Q: What surface of the target does this binder cover?

A: A mostly helical patch of DnaJ homolog subfamily C member 17, where hydrophobic side chains lie among charged ones. The binder, a nanobody, reaches it chiefly through its CDR2 and CDR3 loops.

Q: Here are the sequences, numbered sequentially along each chain, without an antibody numbering scheme.

Target: MAVTKELLQMDLYALLGIEEKAADKEVKKAYRQKALSCHPDKNPDNPRAAELFHQLSQALEVLTDAAARAAYDKVRKAKKQAAERTQKLDERRKKVKLDLEARERQAQAQGSEEEEDSRSTRTLEQEVAEP

Starting binder: DVQLVESGGGLVQPGGSLRLSCAASGRTSDIYATGWFRQAPGKAREFVVAIDFVDLTFDAVSLEGRFTISRDNAKNTVYLQINSLRPEDTAVYYCASMLRTFGLIPKREEDYNYWGQGTLVTVSS

Co-folded model of the target and the binder:
């Protein structure tokens, strides 16, 4: 079974309400319990229930197929690591911005040394590029 | 390949009950769903009921509890219990198996890969 791009963007464990270590038996049990609430026989002409049932069925097939589950878990781990790296970069950029703002405040607090440059510097610093 | 053999059909009076069996052999570990279809004389084959590999069941039309599907994994056999039989239930009943669903609802006959040869149920008035 191929894992689609759409499925890779979903948290299949959260969808089923189970842990990443869940065994096949736990996956099947969670699926059955949640699928009953949106079952197409009990929810005719309900597009939201139909979409959820389809997503649950896909989660079941991915997580009970060893190769598909391994592929899904690999991408999930890579996404978590990438998110952690981005957060660290944002923290560093935020610190640089705060340091520059503090220096501007110091220049203003030292009085009116006729500093058109400090206003120009502040304007430039507001345009820090995104990561 | 999967082979399916139905049994249990026969002649029954209105209001009676019948249990059909569908014995599977061959590569049964790949079966994701087993369903029952029926074909009345002069009519198209229609979906009756199905059970998937986690025991979730699916019914065509309101059957009001008259059609119950169950599975015995030790015997690789699926059962169809038909209660309160009516003359309009007269048909050849087929079991079928579906390999890998990919999220499909197991109600369409074109999605089923293997078929039994059928068992006749006749309800005489």
């Amino acid at each position: 079974m191929a894992v689609t791009k759409e499925l890779l963007q979903m948290d299949l464990y959260a969808l089923l309400g189970i842990e990443e270590k869940a065994a096949d038996k736990e996956v099947k049990k969670a699926y059955r319990q949640k699928a009953l609430s949106c079952h197409p026989d009990k929810n005719p002409d309900n597009p939201r229930a139909a979409e959820l049932f389809h997503q649950l069925s896909q989660a079941l097939e991915v997580l009970t197929d060893a190769a598909a589950r391994a592929a899904y878990d690999k991408v999930r781990k890579a996404k978590k690591q990438a998110a952690e790296r981005t957060q660290k970069l944002d923290e560093r950029r935020k610190k640089v911005k705060l340091d520059l703002e503090a220096r501007e405040r110091q220049a203003q607090a030292q009085g009116s040394e006729e500093e058109e440059d400090s206003r120009s510097t502040r304007t430039l610093e507001q345009e820090v590029a995104e990561p | 390949d999967v082979q399916l053999v139905e049994s249990g059909g026969g002649l029954v009076q209105p209001g009676g009950s019948l249990r059909l069996s569908c014995a599977a052999s061959g590569r049964t570990s790949d079966i994701y769903a087993t369903g029952w279809f029926r074909q009345a004389p002069g009519k198209a084959r229609e979906f009756v009921v199905a059970i998937d590999f986690v025991d979730l069941t699916f019914d065509a039309v309101s059957l009001e509890g008259r059609f119950t599907i169950s599975r015995d994994n030790a015997k690789n056999t699926v059962y169809l219990q038909i209660n309160s039989l009516r003359p309009e239930d007269t048909a050849v009943y087929y079991c079928a198996s579906m390999l890998r669903t990919f999220g499909l609802i197991p109600k369409r006959e074109e999605d089923y890969n293997y078929w039994g040869q059928g068992t006749l149920v006749t309800v005489s008035s």

How are variants judged?

A: Each is built on the best design so far, called the reference, and compared with it. All structures and outcomes are computed, with no experimental confirmation.

Q: In which direction does I105W push predicted binding?

A: Sharply downward. Ile105 in CDR3 rests against the target's Pro40 and Phe53, whereas the variant has no reliable pose. Tryptophan's double ring is probably too bulky for that spot.

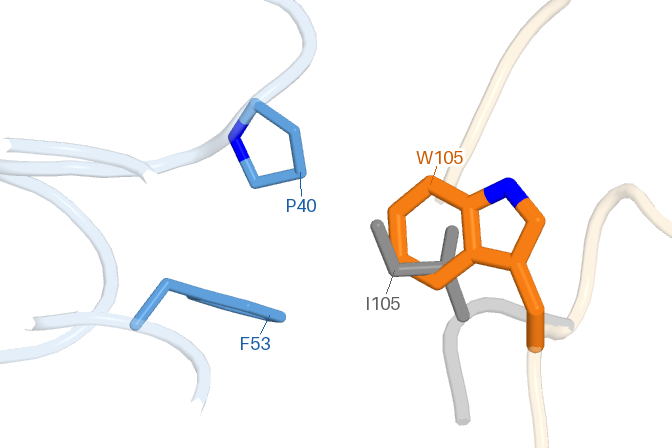
I105W is overlaid on the reference pose, with the old side chain gray, the new one orange, and the target's Pro40 and Phe53 blue. Only one of the repeated predictions is pictured each time, with dashes for its possible hydrogen bonds; the discussion ignores those that don't recur across predictions.

Q: How does L56P/T57N/F102M alter the modelled interaction?

A: It is greatly diminished. In the reference, Leu56 touches the target's Tyr31, Leu36, His39 and Phe53, and the Thr57 backbone hydrogen-bonds to target His39. Binder Phe102 meets the target's Met1 and Glu61. The variant cannot be placed with confidence. Proline may distort CDR2, but no single substitution can be blamed.

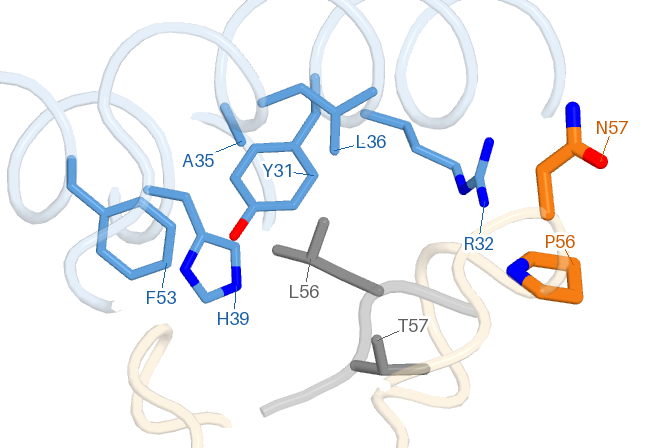
L56P and T57N are overlaid on the reference pose near the target's Tyr31, Leu36, His39 and Phe53.

Q: In predicted binding, is D55E/G103D/K107R an improvement or a regression?

A: A large regression. The reference's Asp55 only grazes target Arg32, its Gly103 backbone bonds to target Glu61, and its Lys107 forms a salt bridge with target Asp41. No dependable pose emerges for the variant. A new carboxylate near Glu61 could be repelled, though the other substitutions may matter too.

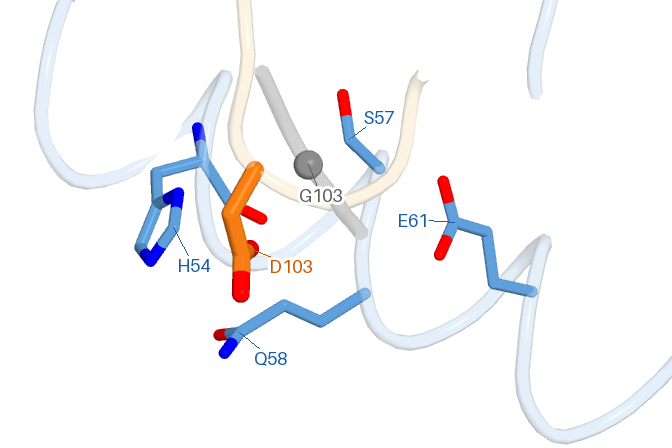
G103D is overlaid on the reference pose by the target's His54, Ser57, Gln58 and Glu61.

Q: Does F53I give better predicted affinity than the reference has?

A: Yes, and this variant becomes the reference. The binder's Phe53, in CDR2, lies against the target's Lys28 and Leu60, and isoleucine keeps only Leu60. Elsewhere, binder Phe102 gains target Leu7, while binder Leu56 loses the target's His39 and Phe53. A smaller, nonaromatic side chain may fit Leu60 more comfortably.

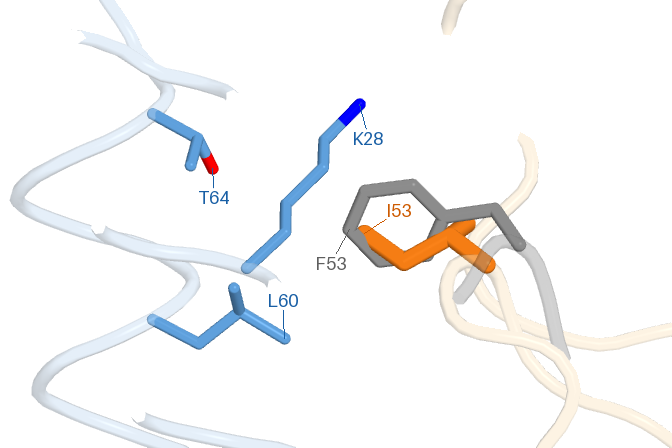
F53I is shown with the target's Lys28, Leu60 and Thr64.

Q: If G103S goes into the binder, is the modelled complex more or less stable?

A: Far less stable. In this reference, the Gly103 backbone bonds to target His54, while the serine variant has no trustworthy pose. In its present form, CDR3 may lack room for a side chain here.

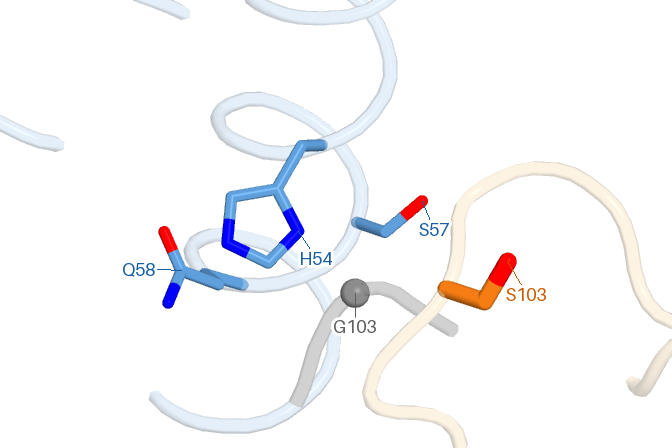
G103S is overlaid on the reference pose beside the target's His54, Ser57 and Gln58.

Q: Which way is R100S expected to move binding?

A: Steeply downward. Arg100 in CDR3 lies against the target's Met1 and Glu61, and with serine the binder's placement becomes uncertain. Arginine's reach and its positive charge near an acidic residue plausibly both help.

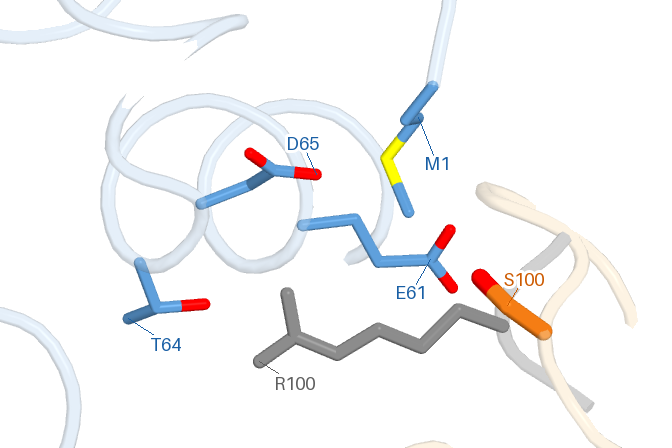
R100S is overlaid on the reference pose near the target's Met1, Glu61, Thr64 and Asp65.

Q: What does F102D do to the predicted interaction?

A: It weakens it greatly. Binder Phe102 touches the target's Met1, Leu7, Gln58, Glu61 and Val62, and its backbone bonds to Glu61. The variant yields no reliable pose. Aspartate probably suits neither the hydrophobic neighbours nor the negative charge of Glu61.

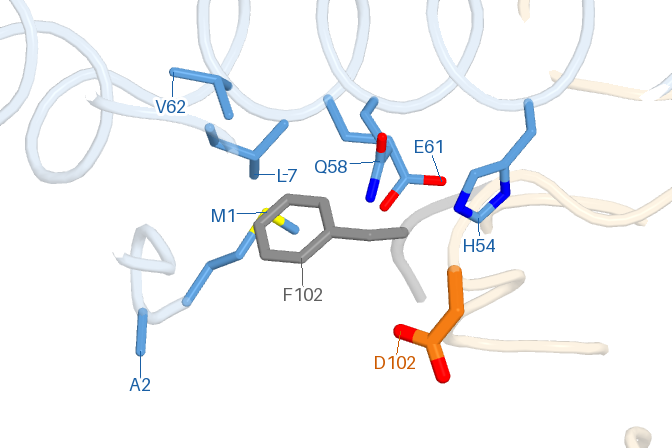
F102D is overlaid on the reference pose among the target's Met1, Leu7, Gln58, Glu61 and Val62.

Q: Is L56M/T101R/I105L a step forward or back in computed binding?

A: Neither; it performs about on par, so the reference stays. Compared with leucine, Met56 keeps the target's Arg32 and Leu36, loses Tyr31, and adds Ala35, His39 and Phe53. Arg101 retains threonine's backbone bond to target Glu61, and Leu105 still meets the target's Pro40 and Phe53, though binder Phe58 loses Pro40. The substitutions may each be tolerated, or their effects may cancel.

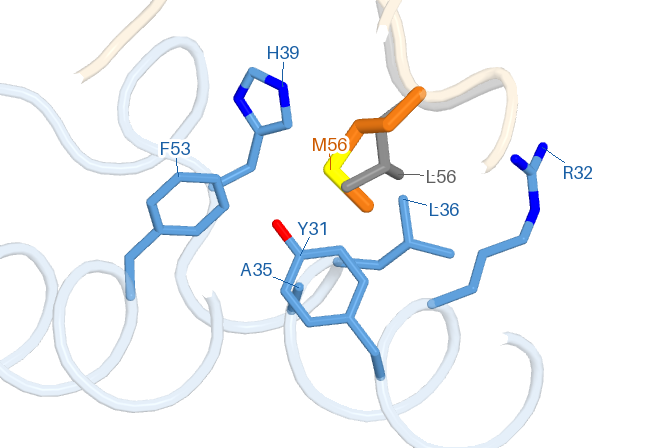
L56M is shown with the target's Tyr31, Arg32, Ala35, Leu36, His39 and Phe53.

Q: Does F102M improve expected affinity?

A: No, it is about equal, and Phe102 stays. Of the ring's packing partners on the target, methionine keeps only Met1, and its backbone bond shifts from Glu61 to His54. That broad packing therefore seems dispensable.

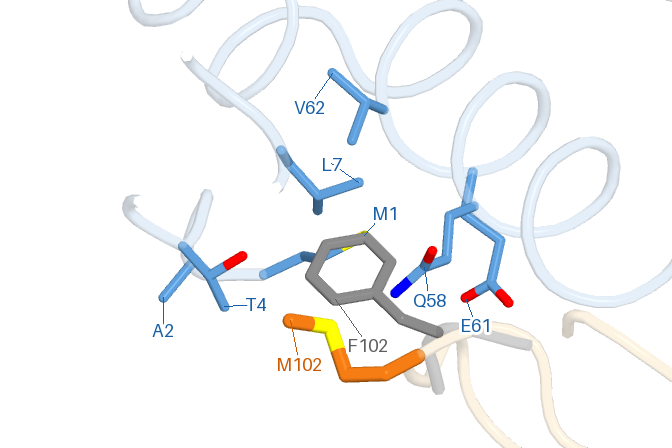
F102M is shown with the target's Met1, Leu7, Gln58, Glu61 and Val62.

Q: With I53M/T101G/G103S, is the complex predicted to be more or less stable?

A: More stable, and all three substitutions enter the reference. Met53 keeps the contact with target Leu60, and Gly101 keeps the backbone bond to target Glu61. Ser103 retains glycine's bond to target His54 and adds backbone and side-chain bonds to Glu61. It also bonds to the backbone of target Ser57 and nestles against Ser57 and Gln58. Binder Leu56 regains target Phe53, while binder Phe102 stops packing against the target's Met1, Leu7 and Glu61.

Since G103S alone fares so badly, its effect depends on context. Gly101 may let the loop flex to seat the serine, but a role for Met53 cannot be excluded.

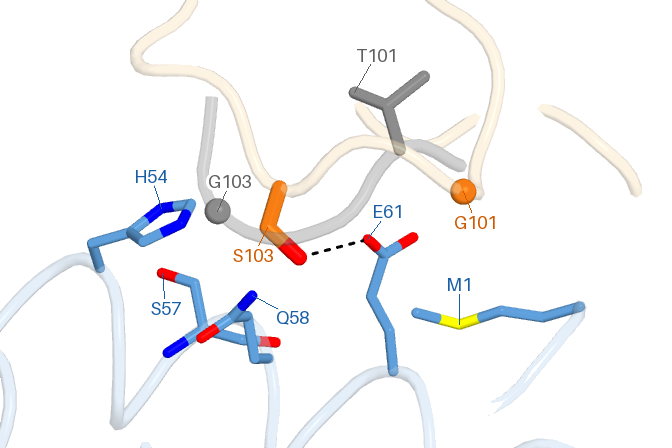
G103S and T101G are shown with the target's His54, Ser57, Gln58 and Glu61.

Q: In which direction does G101D shift modelled binding?

A: Far downward. The binder's Gly101 bonds through its backbone to target Glu61, and the aspartate variant cannot be placed reliably. Charge repulsion or lost loop flexibility could explain this.

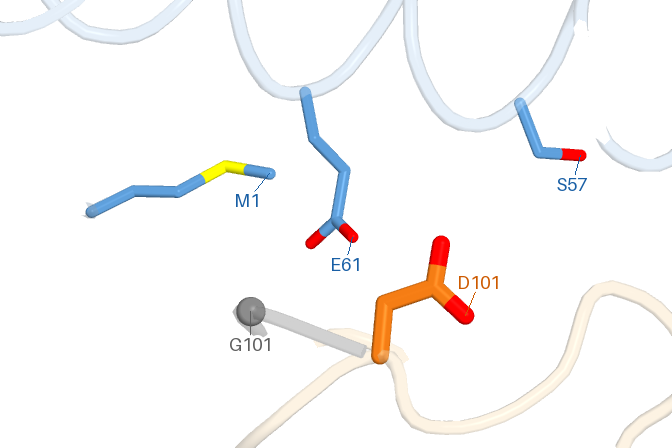
G101D is overlaid on the reference pose near the target's Met1, Ser57 and Glu61.

Q: How does I105V change the computed interaction?

A: It is enhanced, and Val105 is carried forward. Like isoleucine, the slightly smaller valine sits against the target's Pro40 and Phe53, while binder Leu56 loses target Leu36. These contacts do not explain the gain.

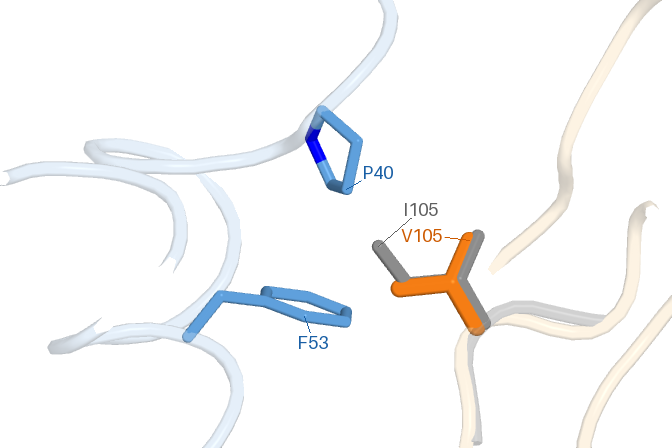
I105V is shown with the target's Pro40 and Phe53.

Q: For predicted binding, is F102W an improvement or a regression?

A: A severe regression. Phe102 now contributes only a backbone bond to target Glu61, and tryptophan leaves the pose uncertain. The contacts offer no clear cause, though the larger ring might disturb the loop.

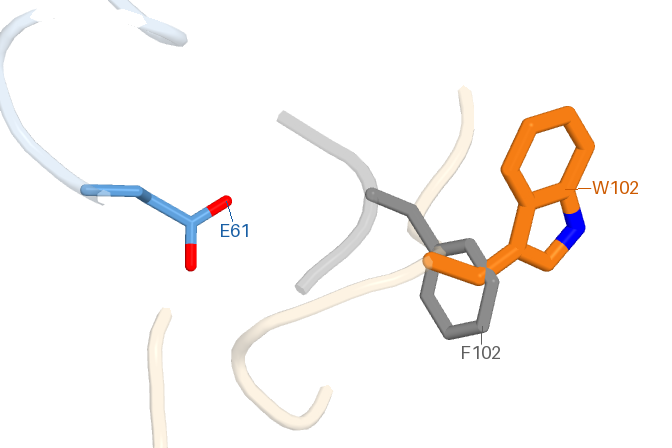
F102W is overlaid on the reference pose beside the target's Glu61.

Q: Does S103G give better modelled affinity than the reference?

A: No, poorer, so Ser103 stays. Glycine preserves the backbone bonds to the target's His54 and Glu61, but gives up the side-chain bond to Glu61 and the packing against Ser57 and Gln58. Binder Phe102 regains target Met1, which evidently does not compensate. This comparison isolates the serine and suggests that its side chain helps in this loop.

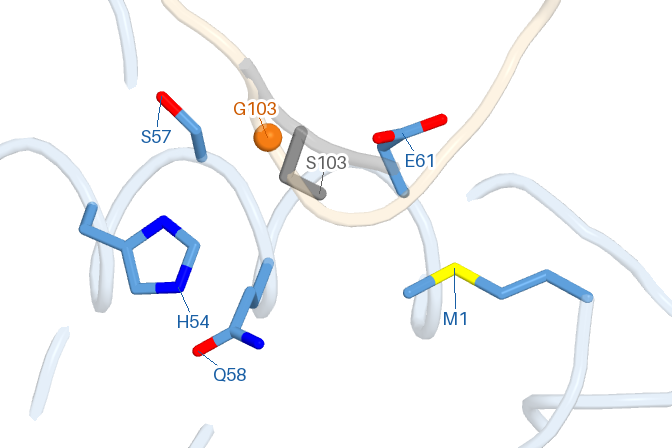
S103G is shown with the target's His54, Ser57, Gln58 and Glu61.

Q: If R100K/G101Y/V105L goes in, is the predicted complex more or less stable?

A: Much less stable. In the reference, Arg100 hydrogen-bonds to target Thr64, the Gly101 backbone bonds to target Glu61, and Val105 meets the target's Pro40 and Phe53. The variant has no dependable pose. Leu105 appears in an earlier neutral variant, so tyrosine in place of glycine is a likelier cause, but the effects are not separated.

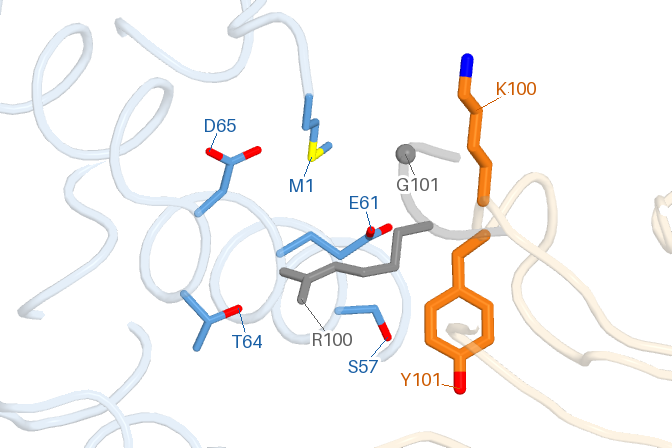
G101Y and R100K are overlaid on the reference pose near the target's Ser57, Glu61, Thr64 and Asp65.

Q: Which design is best overall?

A: The one carrying F53M/T101G/G103S/I105V. It has a confidently modelled interface and is predicted to bind far better than the starting binder.

Final binder: DVQLVESGGGLVQPGGSLRLSCAASGRTSDIYATGWFRQAPGKAREFVVAIDMVDLTFDAVSLEGRFTISRDNAKNTVYLQINSLRPEDTAVYYCASMLRGFSLVPKREEDYNYWGQGTLVTVSS

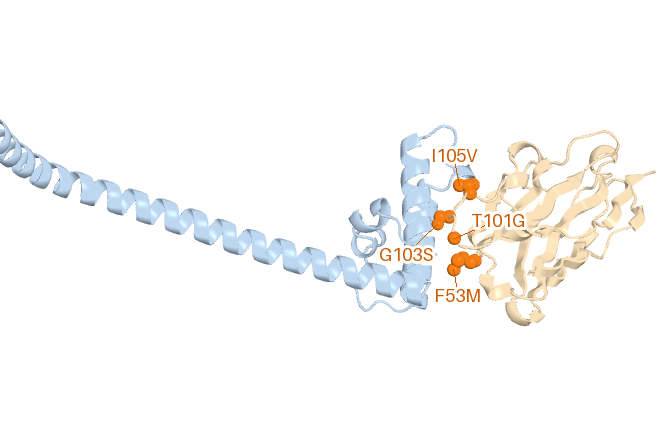
The whole final complex is shown with the target pale blue, the binder pale orange, and side chains that differ from the start as orange spheres.

Q: What does this target want from a binder?

A: In CDR2, the predictions favor a nonaromatic hydrophobic residue at 53, methionine or isoleucine, against target Leu60. In the final model, binder Val54 covers the target's Lys28, Tyr31 and Leu60, while binder Leu56 and Phe58 cover its His39 and Phe53. Binder Lys107 pairs with target Asp41. None of these last four binder positions is varied alone.

In CDR3, the predictions favor hydrogen bonds from the backbone of residues 101 to 103 to target Glu61, with serine at 103 when Gly101 and Met53 accompany it. They also favor arginine at 100, phenylalanine at 102 (methionine is on par in an earlier reference), and compact valine at 105 against the target's Pro40 and Phe53. They disfavor tryptophan at 102 or 105, serine at 100, and aspartate near Glu61, at binder positions 101, 102 and possibly 103.